Interviewer: The target is the voltage-dependent anion-selective channel from Trypanosoma.

Target sequence: MFAPAKSLVLYKDYHKDAKDLLTKNYSSAQKWKLESKFKGPKDKLILNPTVTSDGAFSTDLEYTISQCGAALKGTYATSTSNVTGTVTYHYKGHKIEGVVNKNGNYEVSHEGNFQGLLSLHEKLTKKTLEVGAGTAIGPYCSVGCGALYNLGAKGNCDWTASCRYARCGYTAAVRTNKLNTYTTSITARVPKCPHRVVVGAEVVCGRGQPWTGVVGVEADCVLVKGNVLKARVNKKLEWAAVYIAKLIDNWTVAVTVDKSLKPGVLITHS

Starting minibinder: GDDRHEILKAIKEFFKEELEQLDELEEALEELAENSNFPDDIAKMILEAVKAMIRVWRQFAKPFMKFLQ

The predicted pose of the binder on its target:
Amino acid sequence: MFAPAKSLVLYKDYHKDAKDLLTKNYSSAQKWKLESKFKGPKDKLILNPTVTSDGAFSTDLEYTISQCGAALKGTYATSTSNVTGTVTYHYKGHKIEGVVNKNGNYEVSHEGNFQGLLSLHEKLTKKTLEVGAGTAIGPYCSVGCGALYNLGAKGNCDWTASCRYARCGYTAAVRTNKLNTYTTSITARVPKCPHRVVVGAEVVCGRGQPWTGVVGVEADCVLVKGNVLKARVNKKLEWAAVYIAKLIDNWTVAVTVDKSLKPGVLITHS
Amino acid sequence: GDDRHEILKAIKEFFKEELEQLDELEEALEELAENSNFPDDIAKMILEAVKAMIRVWRQFAKPFMKFLQ
Repeated sequence: MFAPAKSLVLYKDYHKDAKDLLTKNYSSAQKWKLESKFKGPKDKLILNPTVTSDGAFSTDLEYTISQCGAALKGTYATSTSNVTGTVTYHYKGHKIEGVVNKNGNYEVSHEGNFQGLLSLHEKLTKKTLEVGAGTAIGPYCSVGCGALYNLGAKGNCDWTASCRYARCGYTAAVRTNKLNTYTTSITARVPKCPHRVVVGAEVVCGRGQPWTGVVGVEADCVLVKGNVLKARVNKKLEWAAVYIAKLIDNWTVAVTVDKSLKPGVLITHS
Repeated sequence: GDDRHEILKAIKEFFKEELEQLDELEEALEELAENSNFPDDIAKMILEAVKAMIRVWRQFAKPFMKFLQ
């Protein structure tokens, strides 16, 4: 690790490019979900209500105190009848967050970069401590490790290690969990294509287990400018395709069709 | 200071403004969904989702504003 980057990739995000390509915007058959974001004056208030076809409603309301880099957030979800409170604080590339719910369960977390040399994230609950750390090796590679500690009498530790490569439209990452399971992911923007096409894959294999994998693609729609097409298929030939279209203003609809041929719908407003 | 009062005032003004515009928003989205090139079953799901969100707004926001008074 030599050059300080403006920010290092957090260890938990090494596989995020592929994960998002393969999972984002897909909906379950015959279900709909509407996610929205409403902003108050000067963007100090943000309300994020969500409704689903099964009748569930959830929302959060966030108030930002921009002078000190802090935010307060309350959440409510009808499906669990859960209420949480969150305090978030940002300072010089670090984020510290505390969450507590009505049952007294809590979560305290931190993530950030130390002078472009080390990225860290930690999350503490009553029962666990999760940590992850990473650093850059040269301009294109990152390496890191993580652990999940059980704070009970057993003291169990699930550890991971990973490396990531990213350069000019390509990402690749490999993660191991205790040398028993390996996850490999890749994404690539197809070069020299006049239209944006991104392909990606994620493969998981383990000792004594059959491998699993998914491949997918995301492409700008040629017929309607600004719209997006996605598709994926796994080893069992279970496929899904998504058409993402802008409706009006800041409203977007993602329509998913899978093997069942029955559509699912995600509506997003921002 | 009056930070609590300022926060409550901002929340009330936000909800009041959004409630006043809900009927117009609902009609615009209904018209857009009906005039889209989506098949009827997808358009129906869009309309159901919009109506559900607006119903939740009316049902939740009005009592919440009373609570803040």

Designer: All structures and shifts in binding are computed predictions, with no measurement to confirm them.

Interviewer: What does E6Q/F14H/L32Y do to the binder?

Designer: E6 grazes target K44, F14 meets target F38, K39, G40 and L47, and L32 meets target L247 and I248. The variant ranks far worse and cannot be placed reliably. Polar histidine may suit F14's site poorly, but no substitution is isolated.

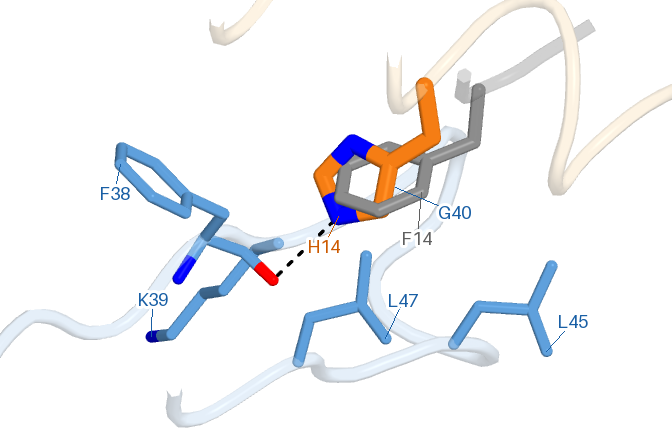
F14H near target F38, K39, G40, L45 and L47, with the old side chain gray, the new orange and the target blue. In every panel, a dashed line is a polar contact in that particular model; the text counts only contacts that most of the models share.

Interviewer: And I11L/F15W/L25V?

Designer: These touch target L45, L47 and W251, respectively. The set is expected to hurt binding. L11 adds target L61 and V25 keeps its partner, but W15 has no stable contact, perhaps because its larger ring fits poorly.

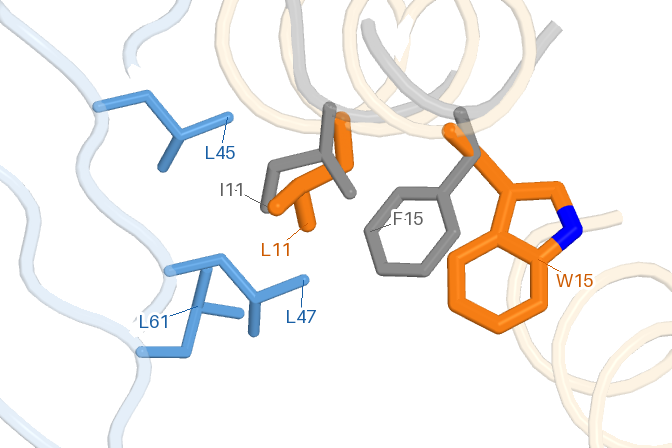
I11L/F15W beside target L45, L47 and L61.

Interviewer: What about W57M alone?

Designer: W57 lies against target F38 and L47. Methionine is predicted to boost binding, so this becomes the template for later rounds. It trades target F38 for P49, while binder F60 gains target F57. A slimmer, flexible chain probably lets its neighbours settle.

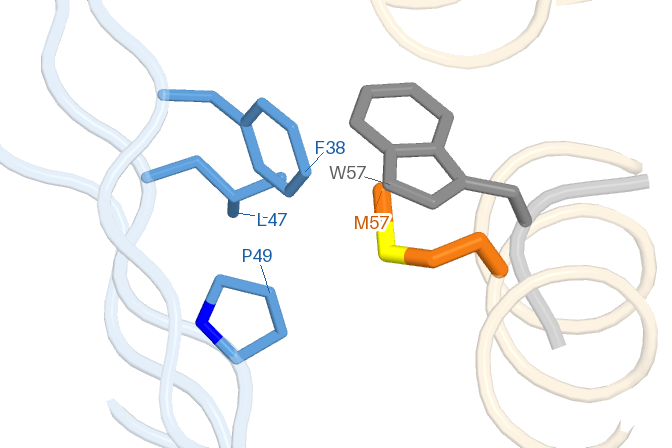
W57M with target F38, L47 and P49.

Interviewer: L29A?

Designer: L29 touches target L247. The ranking holds level, and the template stays. Alanine loses that contact while others rearrange, suggesting this leucine is dispensable.

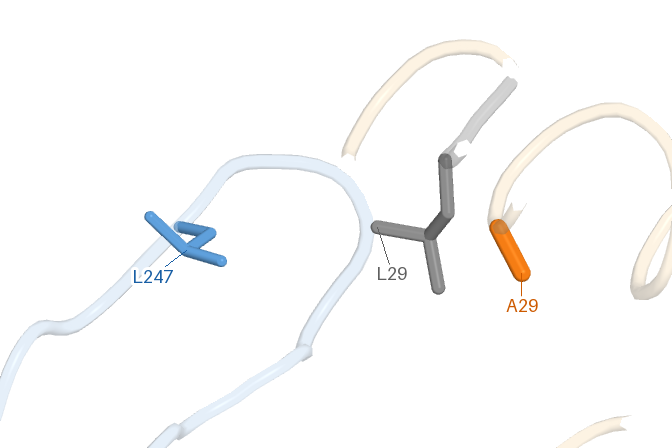
L29A beside target L247.

Interviewer: How does E18I/Q21R/D41E/V56E fare?

Designer: E18 touches target F38, which Q21 grazes; D41 skims target P263, and V56 meets target V51 and F57. It ranks better, and all four carry forward. I18 adds target L47, R21 brushes target H269, E41 engages P263 more fully, and E56 keeps only F57. Replacing a charge beside hydrophobic residues at position 18 plausibly helps, though credit belongs to the set.

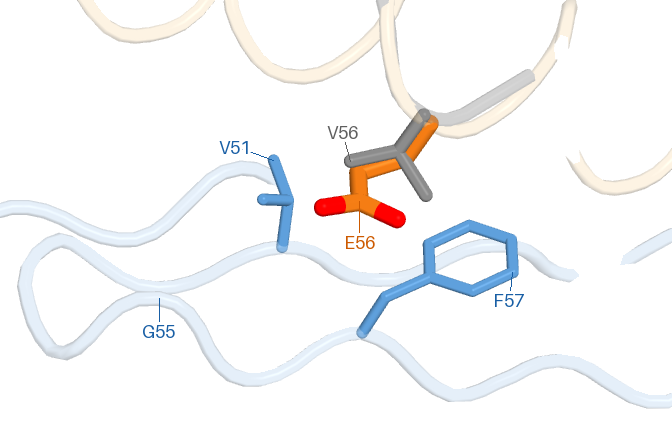
V56E near target V51, G55 and F57.

Interviewer: And I11L/M45Q/I46V/E56Q?

Designer: I11 meets target L45, and E56 target F57. M45 spans target Q30, K31, W32, P263 and V265, while I46 covers target L247, V253 and I267. This is predicted to diminish binding sharply, with no dependable placement. Adding polarity at 45 while shortening 46 may undermine the second helix's hydrophobic face.

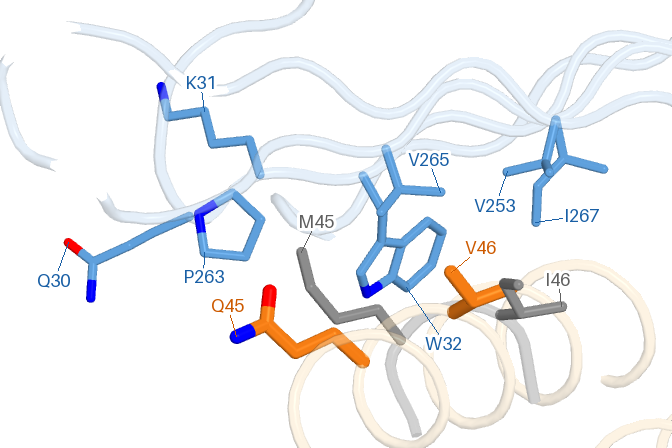
M45Q/I46V overlaid on the earlier pose, with target W32, V253, V265 and I267.

Interviewer: What happens with I7L/I18M/F38E/M57Y?

Designer: I7 grazes target Y63, I18 meets target F38 and L47, and M57 meets target L47, P49 and F57. The binder's own F38, in its loop, touches target L247 and V253. The variant ranks far worse. M18 adds target P49, but Y57 keeps only L47 and E38 disengages, probably because a charge suits that nonpolar patch poorly.

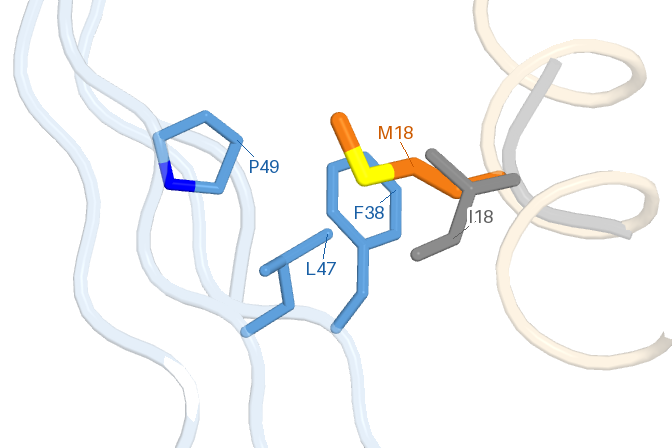
I18M with target F38, L47 and P49.

Interviewer: E41P?

Designer: E41 rests against target P263. Predicted binding is essentially unchanged, so glutamate stays. Proline gives up the contact, but may be tolerated because it sits near the helix's start.

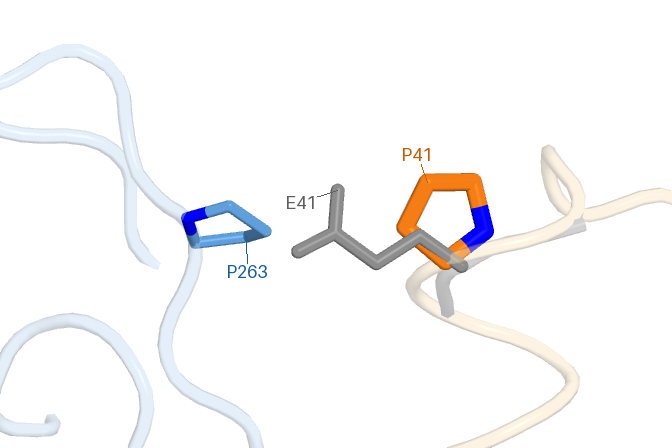
E41P beside target P263.

Interviewer: How about F15L/E41D/F60M?

Designer: F15 touches target L47, E41 target P263, and F60 target F57, T59 and Y76. It ranks about equally and is not adopted. L15 and D41 make lighter contact, while M60 meets target L47 and F57, possibly compensating.

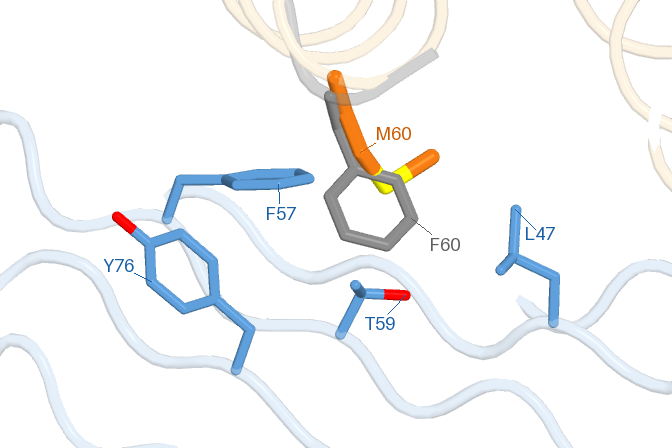
F60M among target L47, F57, T59 and Y76.

Interviewer: And E48G/A49L/F60I?

Designer: E48 hydrogen-bonds to target W32, A49 sits against target W32 and L34, and F60 has the partners just described. This is expected to hurt binding badly, and no trustworthy arrangement emerges. Glycine removes the bonding side chain and may loosen the helix, while leucine could crowd alanine's space.

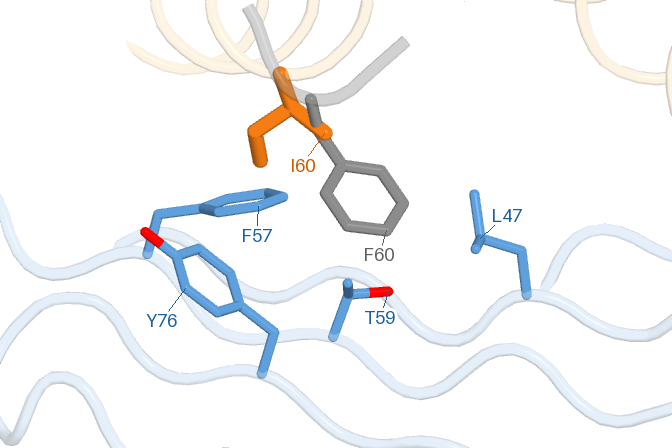
F60I overlaid on the earlier pose, with target L47, F57, T59 and Y76.

Interviewer: What does A10S/I42Q/E48D do?

Designer: A10 skims target L45, I42 meets target V255 and P263, and E48 bonds to target W32. It ranks worse. Those partners remain, but the shorter D48 loses the hydrogen bond, and binder F38 and I46 lose target L247. Those losses, or polar Q42 on a nonpolar patch, could be responsible.

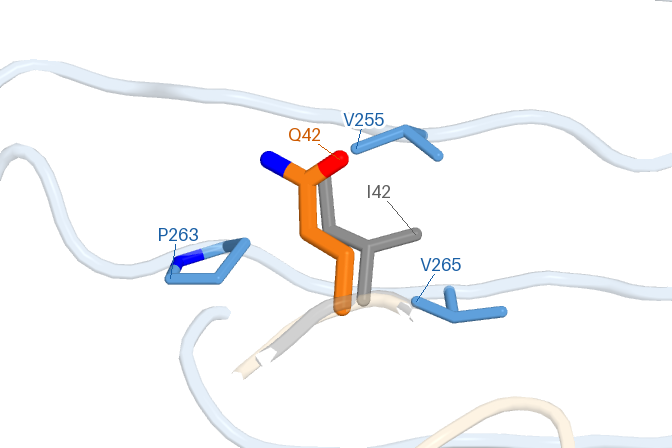
I42Q near target V255, P263 and V265.

Interviewer: M53H?

Designer: M53, in the second helix, touches target L34, P49, T50 and V51. The ranking is similar, so methionine stays. Histidine meets target L34 and F38; its ring may fill enough space to offset its polarity.

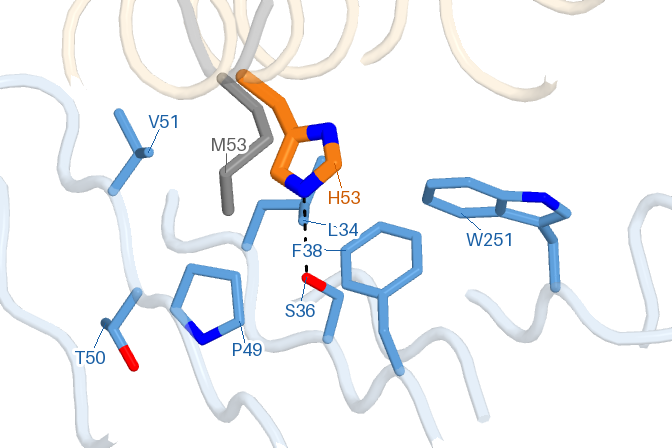
M53H with target L34, F38, P49 and V51.

Interviewer: And M53S?

Designer: Starting from the same methionine contacts, this is predicted to diminish binding. Serine retains only target L34, suggesting the site needs bulk.

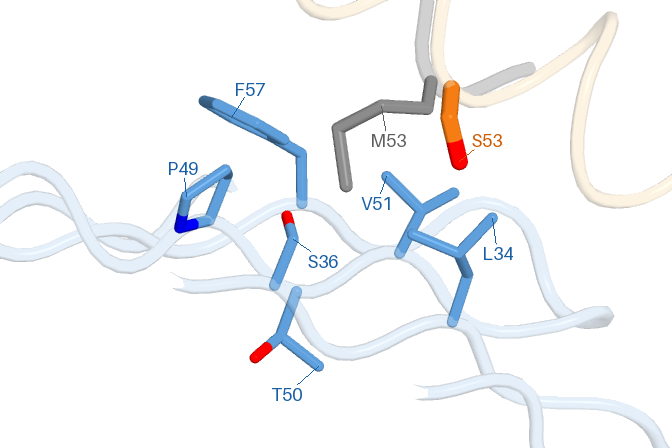
M53S with target L34, P49, T50 and V51.

Interviewer: What about E48Y/M53Y/E56D?

Designer: E48 bonds to target W32, M53 sits as before, and E56 touches target F57. It ranks about level, leaving the template unchanged. Y53 reaches target L34, S36, F38, P49, V51 and W251, hydrogen-bonding to S36. D56 keeps its partner, but Y48 merely grazes W32, so gains and losses may cancel.

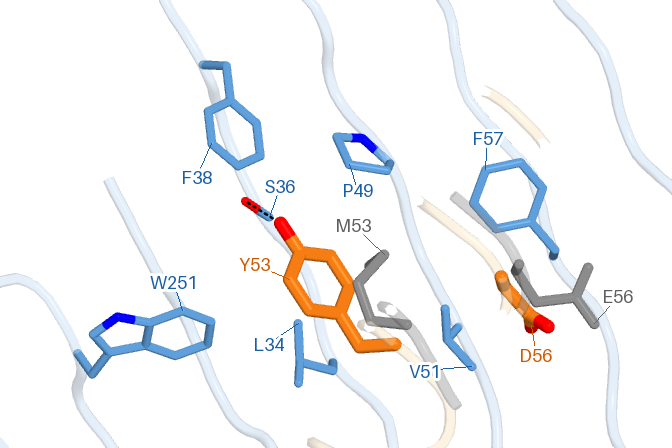
M53Y/E56D among target L34, S36, F38, F57 and W251.

Interviewer: And A10E/A28E/M53F?

Designer: A10 and A28 lightly touch target L45 and I248, respectively, and M53 again meets target L34 and P49 through V51. The set is expected to help binding and becomes the template. E10 forms a salt bridge with target K44, while E28 stays peripheral. F53 reaches the same residues as tyrosine, without the hydrogen bond. Both the charge pair and the broad ring may contribute.

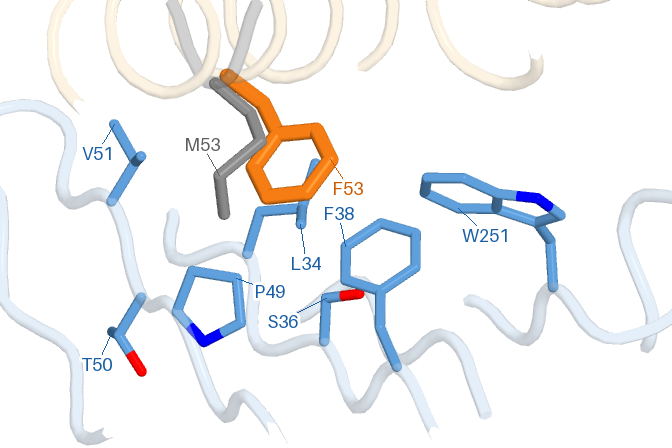
M53F among target L34, S36, F38, P49, V51 and W251.

Interviewer: L32M?

Designer: L32 lies against target L247 and I248. Predicted binding holds steady, and leucine stays. Methionine adds target W251; the contacts do not explain why that brings no gain.

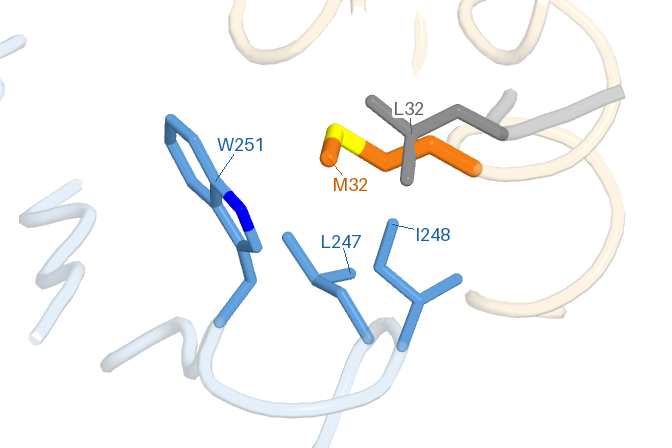
L32M beside target L247, I248 and W251.

Interviewer: How does F38L/M45R/A49G fare?

Designer: Binder F38 meets target Y243, V253 and V255, M45 bridges the target's W32 and V265 patches, and A49 touches W32. It ranks far worse, and the binder shifts position. L38 now meets target W251, R45 hydrogen-bonds to the backbone of target T52, and G49 skims target F57 and Y76. Losing several hydrophobic supports together probably dislodges it.

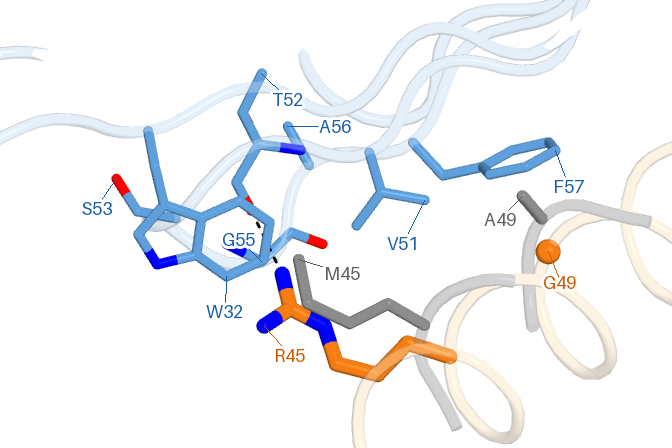
M45R/A49G with the old binder overlaid on the new pose, near target W32, V51, T52 and F57.

Interviewer: Which design ranks best overall?

Designer: The one combining W57M, E18I/Q21R/D41E/V56E and A10E/A28E/M53F. It ranks far better than the start, with a confidently predicted interface.

Final sequence: GDDRHEILKEIKEFFKEILERLDELEEELEELAENSNFPDEIAKMILEAVKAFIREMRQFAKPFMKFLQ

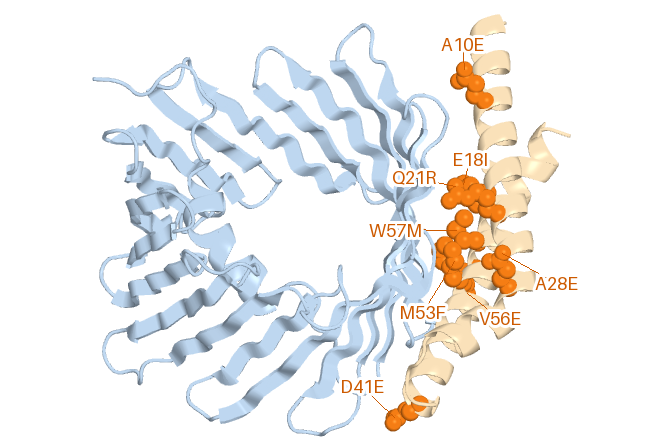
The final complex, with the target pale blue, the binder pale orange and side chains that differ from the start as orange spheres.

Interviewer: What does this target want from a binder?

Designer: The predictions favor a broad hydrophobic face against its strands. Single substitutions support flexible methionine over tryptophan at binder position 57, and bulk at 53, where the best design has phenylalanine.

Grouped substitutions give less certain guidance. They favor binder F14, F15 and I18 around target F38 and L47, and binder F38, I42, M45 and I46 across the patch around target V253 and V265. Target W32 appears to suit a small A49 and a hydrogen-bonding E48, while E10 can pair with target K44.

Binder positions 29, 32 and 41 tolerate alanine, methionine and proline, respectively. The predictions argue against a tiny side chain at 53 and, more tentatively, against polar or charged replacements at 14, 38, 42 and 45, or glycine at 48 and 49.